Q: The target is lipoprotein YfgL from Enterobacteriaceae: MLTAPALYNGSLVVGDSEGYLHWINPEDGRFVAQQKVDSSGFLTEPVVADGKLLIQAKDGTVYAITR

The starting nanobody, numbered sequentially, is: QVQLVESGGGLVQPGGSLRLSCAASGSISSINMRGWYRQAPGKQRELVAHITNSGRTNYADSVKGRFTISRDNAKNTVYLQMNSLKPEDTAVYYCNELALSGRDYGGRYYDVYLSWGQGTQVTVSS

Computed backbone of the complex, before any changes:
């Protein structure tokens, strides 16, 4: 299961139910990075604020990520 | 796979407006991003705007404040409202869709499908 996507610094970002963030180049569809962030998983759409990507895990933890 | 058809291009005077449409048909993924790109003669294709299935938007700096991307999910159509057009906006405009589907297990997690339209010409000339 994937979250709704967000755009951050030119990349499409989706989270999954296993706690990965998937970073995708929107022009060619290639994965740029796949990053394990959390062990509880993501269901909530990532949000961009203050130049950071914010995403909340199922356990309530909020991550602020820059790239 | 989805088929995309652009419409609404044409000839317009500087300062004018056009509204482009991009209708999608075929298989539809709930996780997608739709976008508009443009390519002028002798130049590389460049991003104009993106919109996600949740409605979040992003714009190239050169069009911010003049262009607006929107979507109508009931019609499966994305629009680009272009205001205050300039000669440098002259290009073939393409829409695209990047869609994700996949599995929650190990190995390959997700498939990415990228589809492009055939393009519509926009010409801004005095």
């Amino acid at each position: 299961m994937l979250t709704a996507p967000a755009l951050y610094n030119g990349s499409l970002v989706v989270g999954d139910s296993e706690g990965y963030l998937h970073w995708i180049n929107p022009e060619d569809g290639r994965f740029v990075a796949q990053q394990k962030v959390d062990s509880s998983g993501f269901l909530t759409e990532p949000v961009v604020a203050d130049g950071k990507l914010l995403i909340q895990a199922k356990d309530g933890t909020v991550y602020a990520i820059t790239r | 796979q989805v088929q995309l058809v652009e419409s609404g291009g044409g000839l317009v005077q500087p300062g004018g407006s056009l509204r482009l449409s991009c209708a999608a048909s075929g298989s539809i993924s709930s996780i997608n991003m739709r976008g508009w790109y443009r390519q002028a003669p002798g130049k590389q294709r460049e991003l104009v705007a993106h919109i996600t299935n949740s409605g979040r938007t992003n714009y190239a700096d050169s069009v911010k404040g003049r262009f607006t991307i929107s979507r109508d999910n009931a019609k499966n159509t994305v629009y680009l409202q272009m205001n205050s057009l300039k000669p440098e906006d002259t290009a073939v405009y393409y829409c695209n869709e990047l869609a994700l589907s996949g599995r929650d297990y190990g190995g390959r997690y997700y498939d990415v499908y990228l589809s492009w339209g055939q393009g519509t010409q926009v010409t801004v000339s005095s």

A: Every structure here, and every gain, loss or tie, is computed rather than measured.

Q: The first variant carries Asn53Asp in the nanobody's CDR2 and Tyr105Gln in CDR3. Asn53 grazes the target's Ala4 and Pro5, and Tyr105 its Glu18. What happens?

A: The predicted effect is neutral, so the starting design remains the baseline. Both replacements stay at the fringe, which probably explains the tie. Elsewhere, binder Ile31 reaches target Leu2, and binder Leu100 reaches Val14.

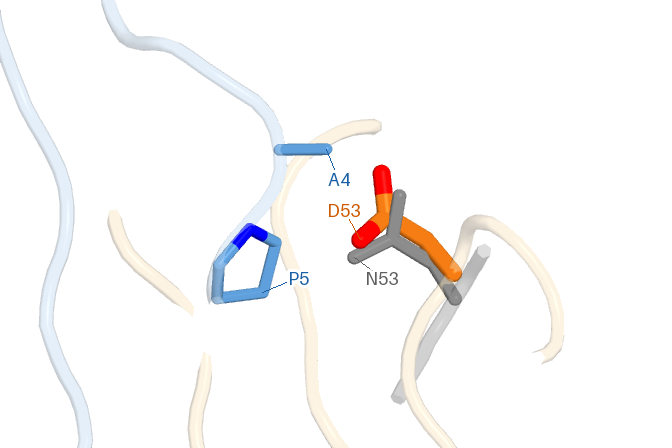
Asn53Asp near Ala4 and Pro5, with the old side chain gray, the new one orange and target residues blue. The close-ups each come from a single predicted structure, whose polar contacts are dashed; only those that persist from model to model count as bonds in the text.

Q: What about Ser54Tyr in CDR2 with Leu100Arg in CDR3? Ser54 hydrogen-bonds to target Glu45, while Leu100 rests against target Leu2 and Ile24.

A: This variant is expected to be a weaker binder, and its placement is uncertain. A charge among hydrophobic residues could be costly, as could tyrosine's bulk.

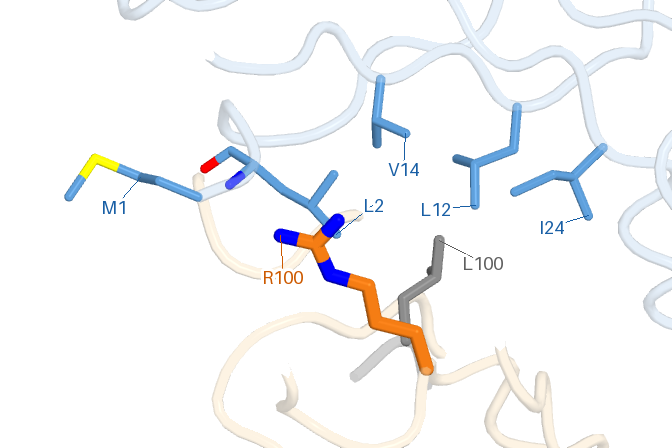
Leu100Arg overlaid on the baseline pose, near target Leu2, Leu12, Val14 and Ile24.

Q: And Leu100Arg with Asp104Leu? In CDR3, Asp104 hydrogen-bonds to the target's Ser17 and Met1 backbone.

A: Again the predicted effect is negative, with no reliable pose. Arginine at 100 is the common suspect, though it is never tested alone.

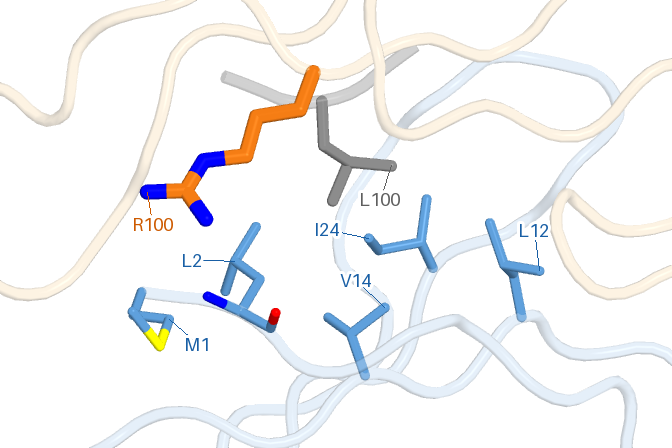
Leu100Arg superimposed on the baseline pose, beside target Met1, Leu2, Val14 and Ile24.

Q: Suppose Asp104Met accompanies Tyr110Lys. Tyr110, also in CDR3, lies against target Leu2 and His22 and hydrogen-bonds to Asp16.

A: A weaker binder is expected. No dependable structure emerges, but methionine cannot reproduce aspartate's hydrogen bonds, and lysine may cover Leu2 poorly.

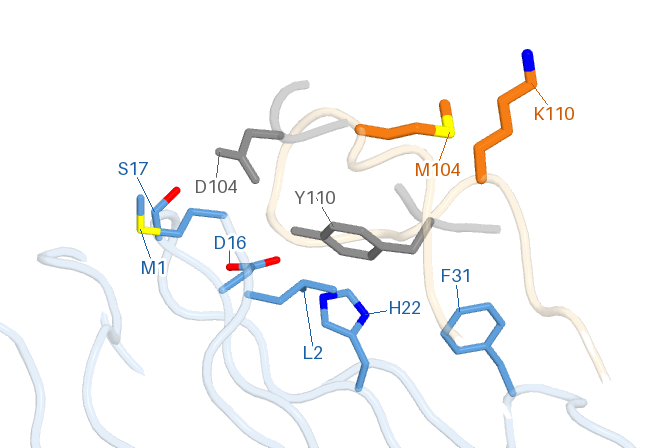
Tyr110Lys and Asp104Met on the baseline pose, with target Met1, Leu2, Asp16, Ser17 and His22.

Q: How do Leu98Gln and Tyr109Gln fare in CDR3? Leu98 meets target Ile24 and Pro26, whereas Tyr109 has no consistent partner.

A: Their predicted effect is negative, and the binding position is unresolved. A polar amide plausibly suits that nonpolar spot less well than leucine, although Tyr109 could matter to loop shape.

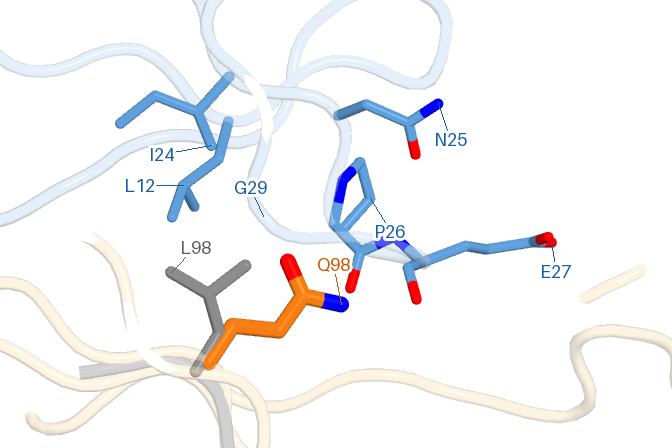
Leu98Gln overlaid on the baseline pose, near target Leu12, Ile24 and Pro26.

Q: Next come Tyr105Phe and Leu114Phe. Tyr105 skims target Glu18, and Leu114, late in CDR3, leans on target Asp28.

A: The pair is expected to make a weaker binder. A rigid ring may fit awkwardly beside Asp28, but without a trustworthy pose that is conjecture.

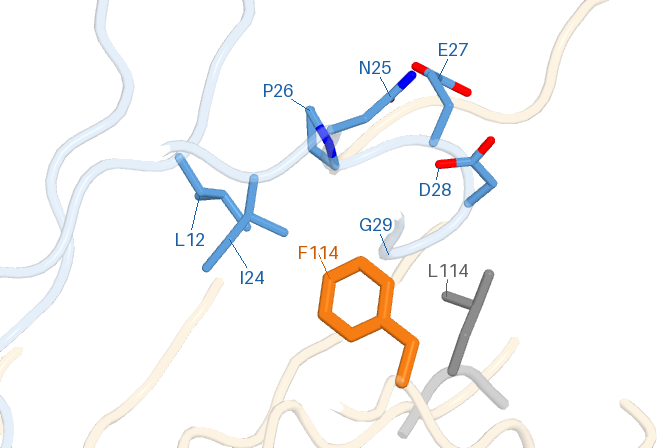
Leu114Phe beside the target's Pro26, Glu27, Asp28 and Gly29.

Q: What if Leu98Tyr is paired with Tyr109Asn, changing the leucine against target Ile24 and Pro26 and the tyrosine without a steady contact?

A: Little change is predicted, and the baseline stands. The pose shifts, putting Tyr98 against target Leu12 and Pro26, while Asn109 remains unengaged. Binder Met33 trades Leu12 and Pro26 for Pro5 and Ala6, Asn53 gains Ala4, and Tyr37 loses Glu27. These exchanges may cancel out.

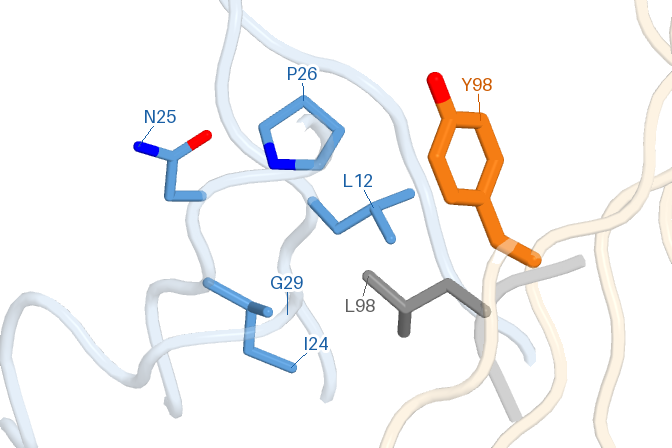
Leu98Tyr among target Leu12, Ile24 and Pro26.

Q: Consider Ser54Asn with Tyr110Arg. Ser54 bonds to target Glu45, and Tyr110 contacts Leu2, Asp16 and His22.

A: The predicted effect is negative, with no convincing pose. Asparagine can still donate a hydrogen bond, so suspicion leans toward position 110, where both positively charged replacements accompany losses.

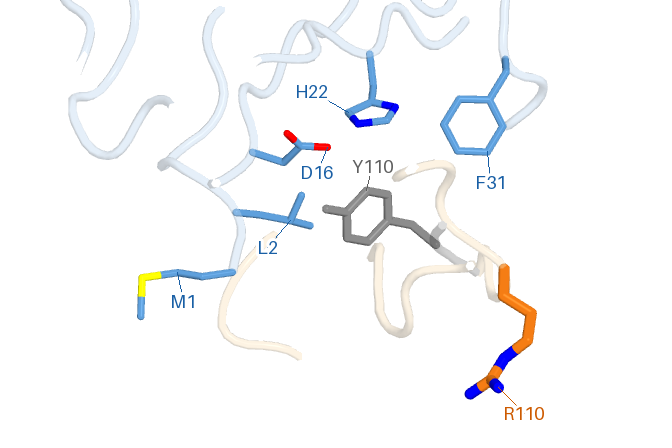
Tyr110Arg placed on the baseline pose, near target Leu2, Asp16, His22 and Phe31.

Q: What about combining Asp104Leu and Tyr105Phe, at the residues bonding to target Met1 and Ser17 and brushing Glu18?

A: The predicted effect is about neutral, though an uncertain pose makes that tentative, and the baseline is unchanged. Asp104's hydrogen bonds may be dispensable. The tie also points toward Leu100Arg and Leu114Phe as the likelier problems in these mutations' earlier pairings.

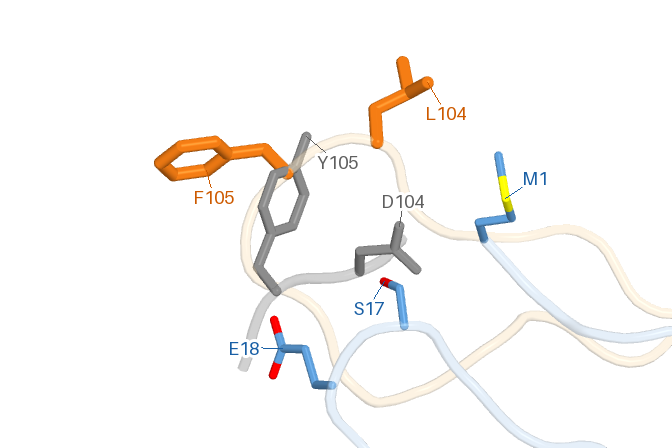
Asp104Leu and Tyr105Phe overlaid on the baseline pose, with target Met1, Ser17 and Glu18.

Q: And Asp104Tyr with Tyr105Arg, at those same sites by target Met1, Ser17 and Glu18?

A: This version is expected to be a weaker binder. Arginine could in principle pair with Glu18, but no reliable pose supports that, and the cause of the loss is unclear.

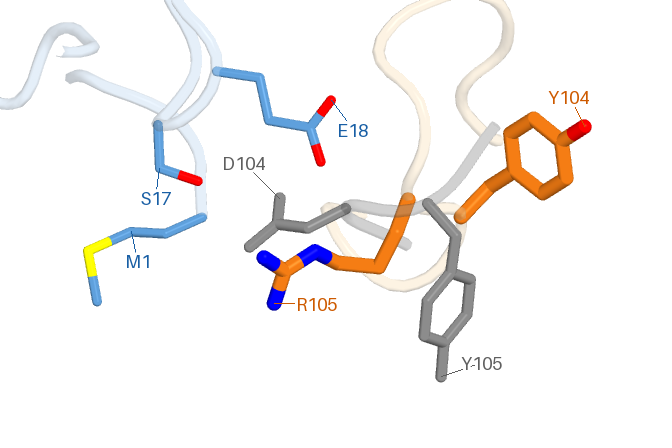
Asp104Tyr and Tyr105Arg on the baseline pose, near target Met1, Ser17 and Glu18.

Q: Leu98Gly and Leu100Gly replace the leucines touching target Leu2, Ile24 and Pro26. What follows?

A: A negative predicted effect, and no well-defined placement. Glycine removes hydrophobic surface and loosens the backbone, either of which could undermine CDR3's fit.

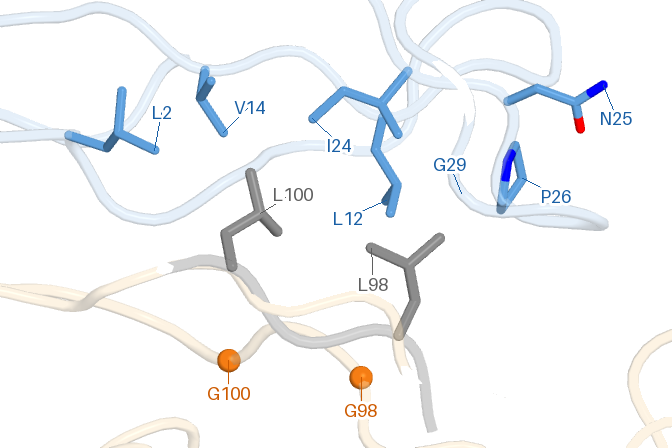
Leu98Gly and Leu100Gly facing target Leu2, Val14, Ile24 and Pro26.

Q: Now take Thr52Asn in CDR2 and Leu100Phe. Thr52 sits against target Pro5, and Leu100 against Leu2 and Ile24.

A: This is expected to be a much stronger binder, and it becomes the baseline. Asn52 keeps the Pro5 contact and adds hydrogen bonds to that residue's backbone and to target Glu45. Phe100 spans target Leu2, Pro5, Val14 and Ile24. Nearby, binder Met33 shifts from Leu7 and Pro26 toward Pro5, and Leu98 gains Leu12.

The ring probably fills the hydrophobic patch more completely, while the amide satisfies polar groups at its edge. Their separate contributions are unknown.

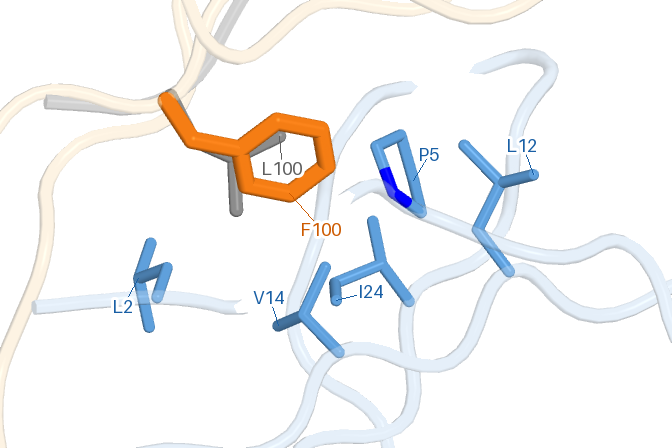
Leu100Phe among target Leu2, Pro5, Leu12, Val14 and Ile24.

Q: On that baseline, what do Arg108Lys and Tyr110Val do in CDR3? Arg108 forms a salt bridge with target Glu18 and touches Tyr20. Tyr110 now bonds to the Met1 backbone and contacts Leu2, Asp16 and His22.

A: The predicted effect is positive, and both mutations are carried forward. Lys108 keeps Tyr20 and makes a backbone hydrogen bond with target Gln34, but the salt bridge goes. Val110 nestles against target Leu2, His22 and Phe31. Binder Ile31 picks up Leu2 as Phe100 lets it go, and Val112 gains Ile24.

A compact nonpolar residue at 110 may help the loop settle, consistent with the losses for lysine and arginine there, though Lys108 could share the credit.

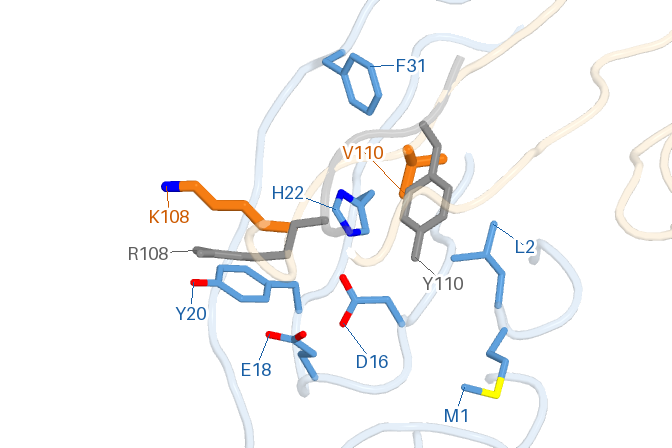
Tyr110Val and Arg108Lys with target Leu2, Glu18, Tyr20, His22 and Phe31.

Q: How about Ile31Leu in CDR1 and Arg56Trp in CDR2? Ile31 touches target Leu2, and Arg56 forms a salt bridge with Glu45.

A: A much weaker binder is expected, with no credible pose. Replacing a charge partner with a bulky neutral ring seems the likelier cause, but leucine's different branching could contribute.

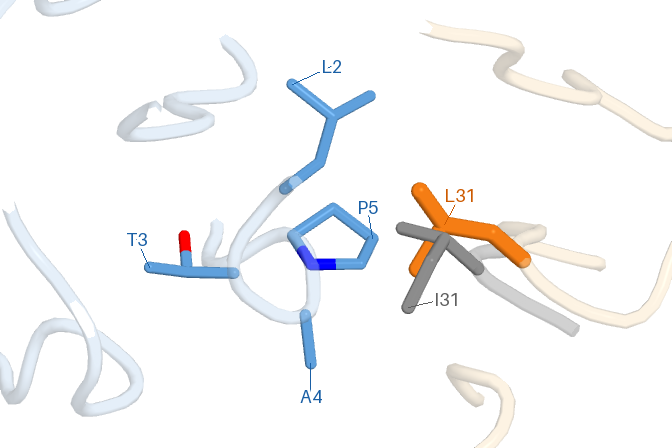
Ile31Leu beside target Leu2, Thr3, Ala4 and Pro5.

Q: And Gly106Pro with Leu114Ile in CDR3, where Gly106 just reaches target Glu18 and Leu114 rests on Asp28?

A: The predicted effect is neutral, so neither is kept. Pro106 has no lasting contact, and Ile114 touches target Glu27 as well as Asp28. Binder Asn96 and Trp116 gain hydrogen bonds to the Pro26 and Glu27 backbones, respectively. Extra contacts evidently need not improve the prediction.

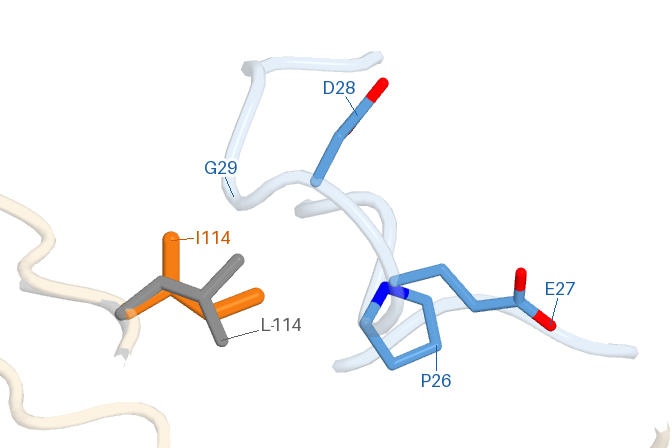
Leu114Ile along target Pro26, Glu27, Asp28 and Gly29.

Q: Another variant joins Met33Ile in CDR1 to Leu98Gln. Met33 now covers target Pro5, Ala6 and Leu12, and Leu98 covers Leu12 and Pro26.

A: It is expected to be a weaker binder. Gln98 hydrogen-bonds to the target backbone at Asn25 and Pro26, and binder Tyr37 and Trp116 also gain backbone bonds. However, Ile33 loses Ala6, and both position 98 and Phe100 lose Leu12. The polar gains probably fail to repay the lost hydrophobic packing, in keeping with the earlier Gln98 variant.

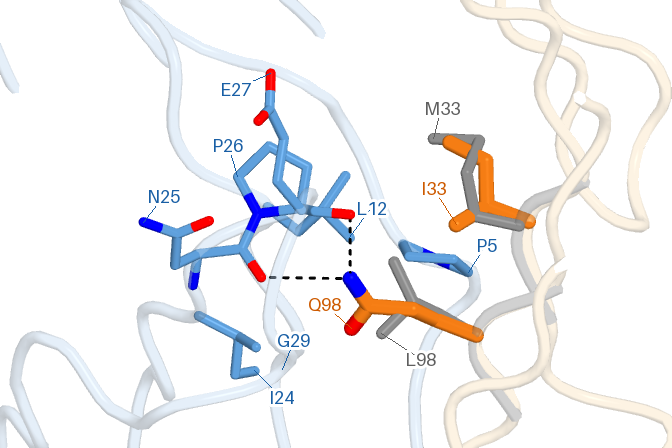
Leu98Gln and Met33Ile near target Pro5, Leu12, Asn25 and Pro26.

Q: What of Asn53Ser with Asn96His? Asn53 now lies against target Ala4, while Asn96, at the base of CDR3, grazes Pro26.

A: Here the predicted effect is negative. Ser53 only brushes Ala4 and Pro5, while His96 hydrogen-bonds to the Pro26 backbone. Looser packing at Ala4 may matter, but the contacts do not clearly explain the loss.

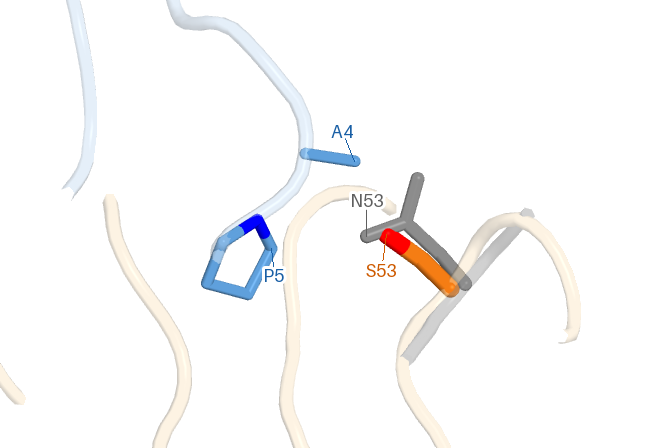
Asn53Ser next to target Ala4 and Pro5.

Q: What happens with His50Val and Ser54Asn in CDR2? In this baseline, His50 touches target Pro26, and Ser54 hydrogen-bonds to Glu45.

A: The result is expected to be a stronger binder and becomes the baseline. Asn54 preserves the Glu45 bond, while Val50 only skims target Leu7. In the nanobody's framework, Arg45 gains a salt bridge with target Glu27, and Trp116 bonds to its backbone. A smaller residue at 50 may let the framework approach, though neither mutation is isolated. Ser54Asn's presence here also suggests that Tyr110Arg drove their shared loss.

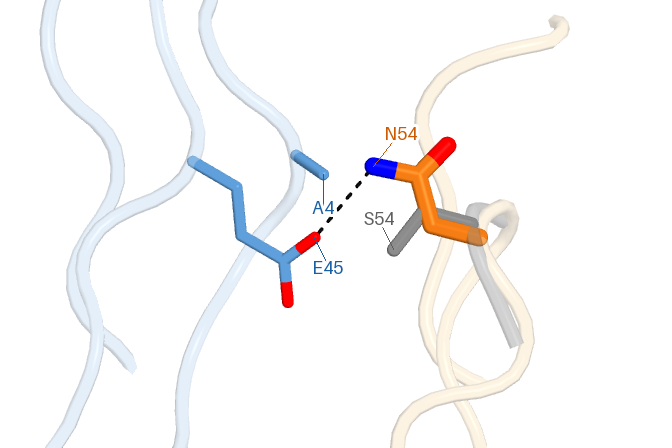
Ser54Asn with target Ala4 and Glu45.

Q: Which design comes out best overall?

A: That last variant, combining His50Val, Thr52Asn, Ser54Asn, Leu100Phe, Arg108Lys and Tyr110Val. It is expected to be a much stronger binder than the starting design, and its interface is predicted with confidence.

Its sequence is: QVQLVESGGGLVQPGGSLRLSCAASGSISSINMRGWYRQAPGKQRELVAVINNNGRTNYADSVKGRFTISRDNAKNTVYLQMNSLKPEDTAVYYCNELAFSGRDYGGKYVDVYLSWGQGTQVTVSS

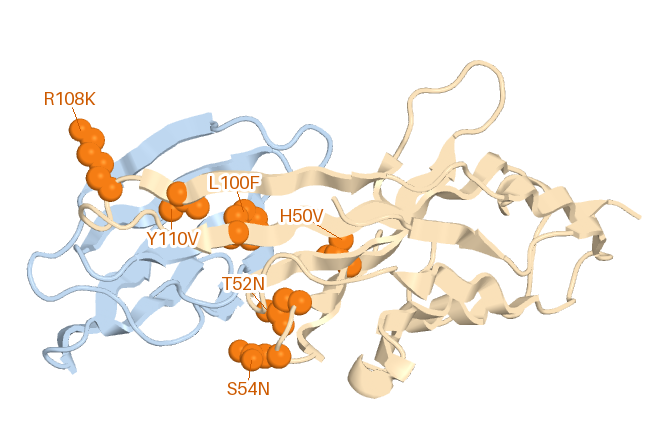
The final complex, with the target pale blue, the binder pale orange and the side chains that differ from the start as orange spheres.

Q: What does this target want from a binder?

A: The predictions favor a hydrophobic center, with binder Phe100, Leu98 and Met33 covering the patch around target Pro5, Leu12, Val14, Ile24 and Pro26. Compact nonpolar side chains extend it, with Ile31 at target Leu2, Val110 at Leu2, His22 and Phe31, and Val112 at Ile24 and Phe31.

Around the edge, they favor hydrogen-bond donors and positive charges facing the target's glutamates. Binder Asn52, Asn54 and Arg56 converge on Glu45, while Arg45 and Trp116 engage Glu27, possibly helped by a small residue at 50. Backbone hydrogen bonds link binder Gly107 and Lys108 to target His22 and Gln34.

With the caveat that every mutation comes in a pair, the predictions argue against positive charge at 100 or 110, glutamine at 98, glycines at 98 and 100, and bulky rings at 54, 56 or 114. They favor keeping the hydrophobic center covered over trading it for extra hydrogen bonds.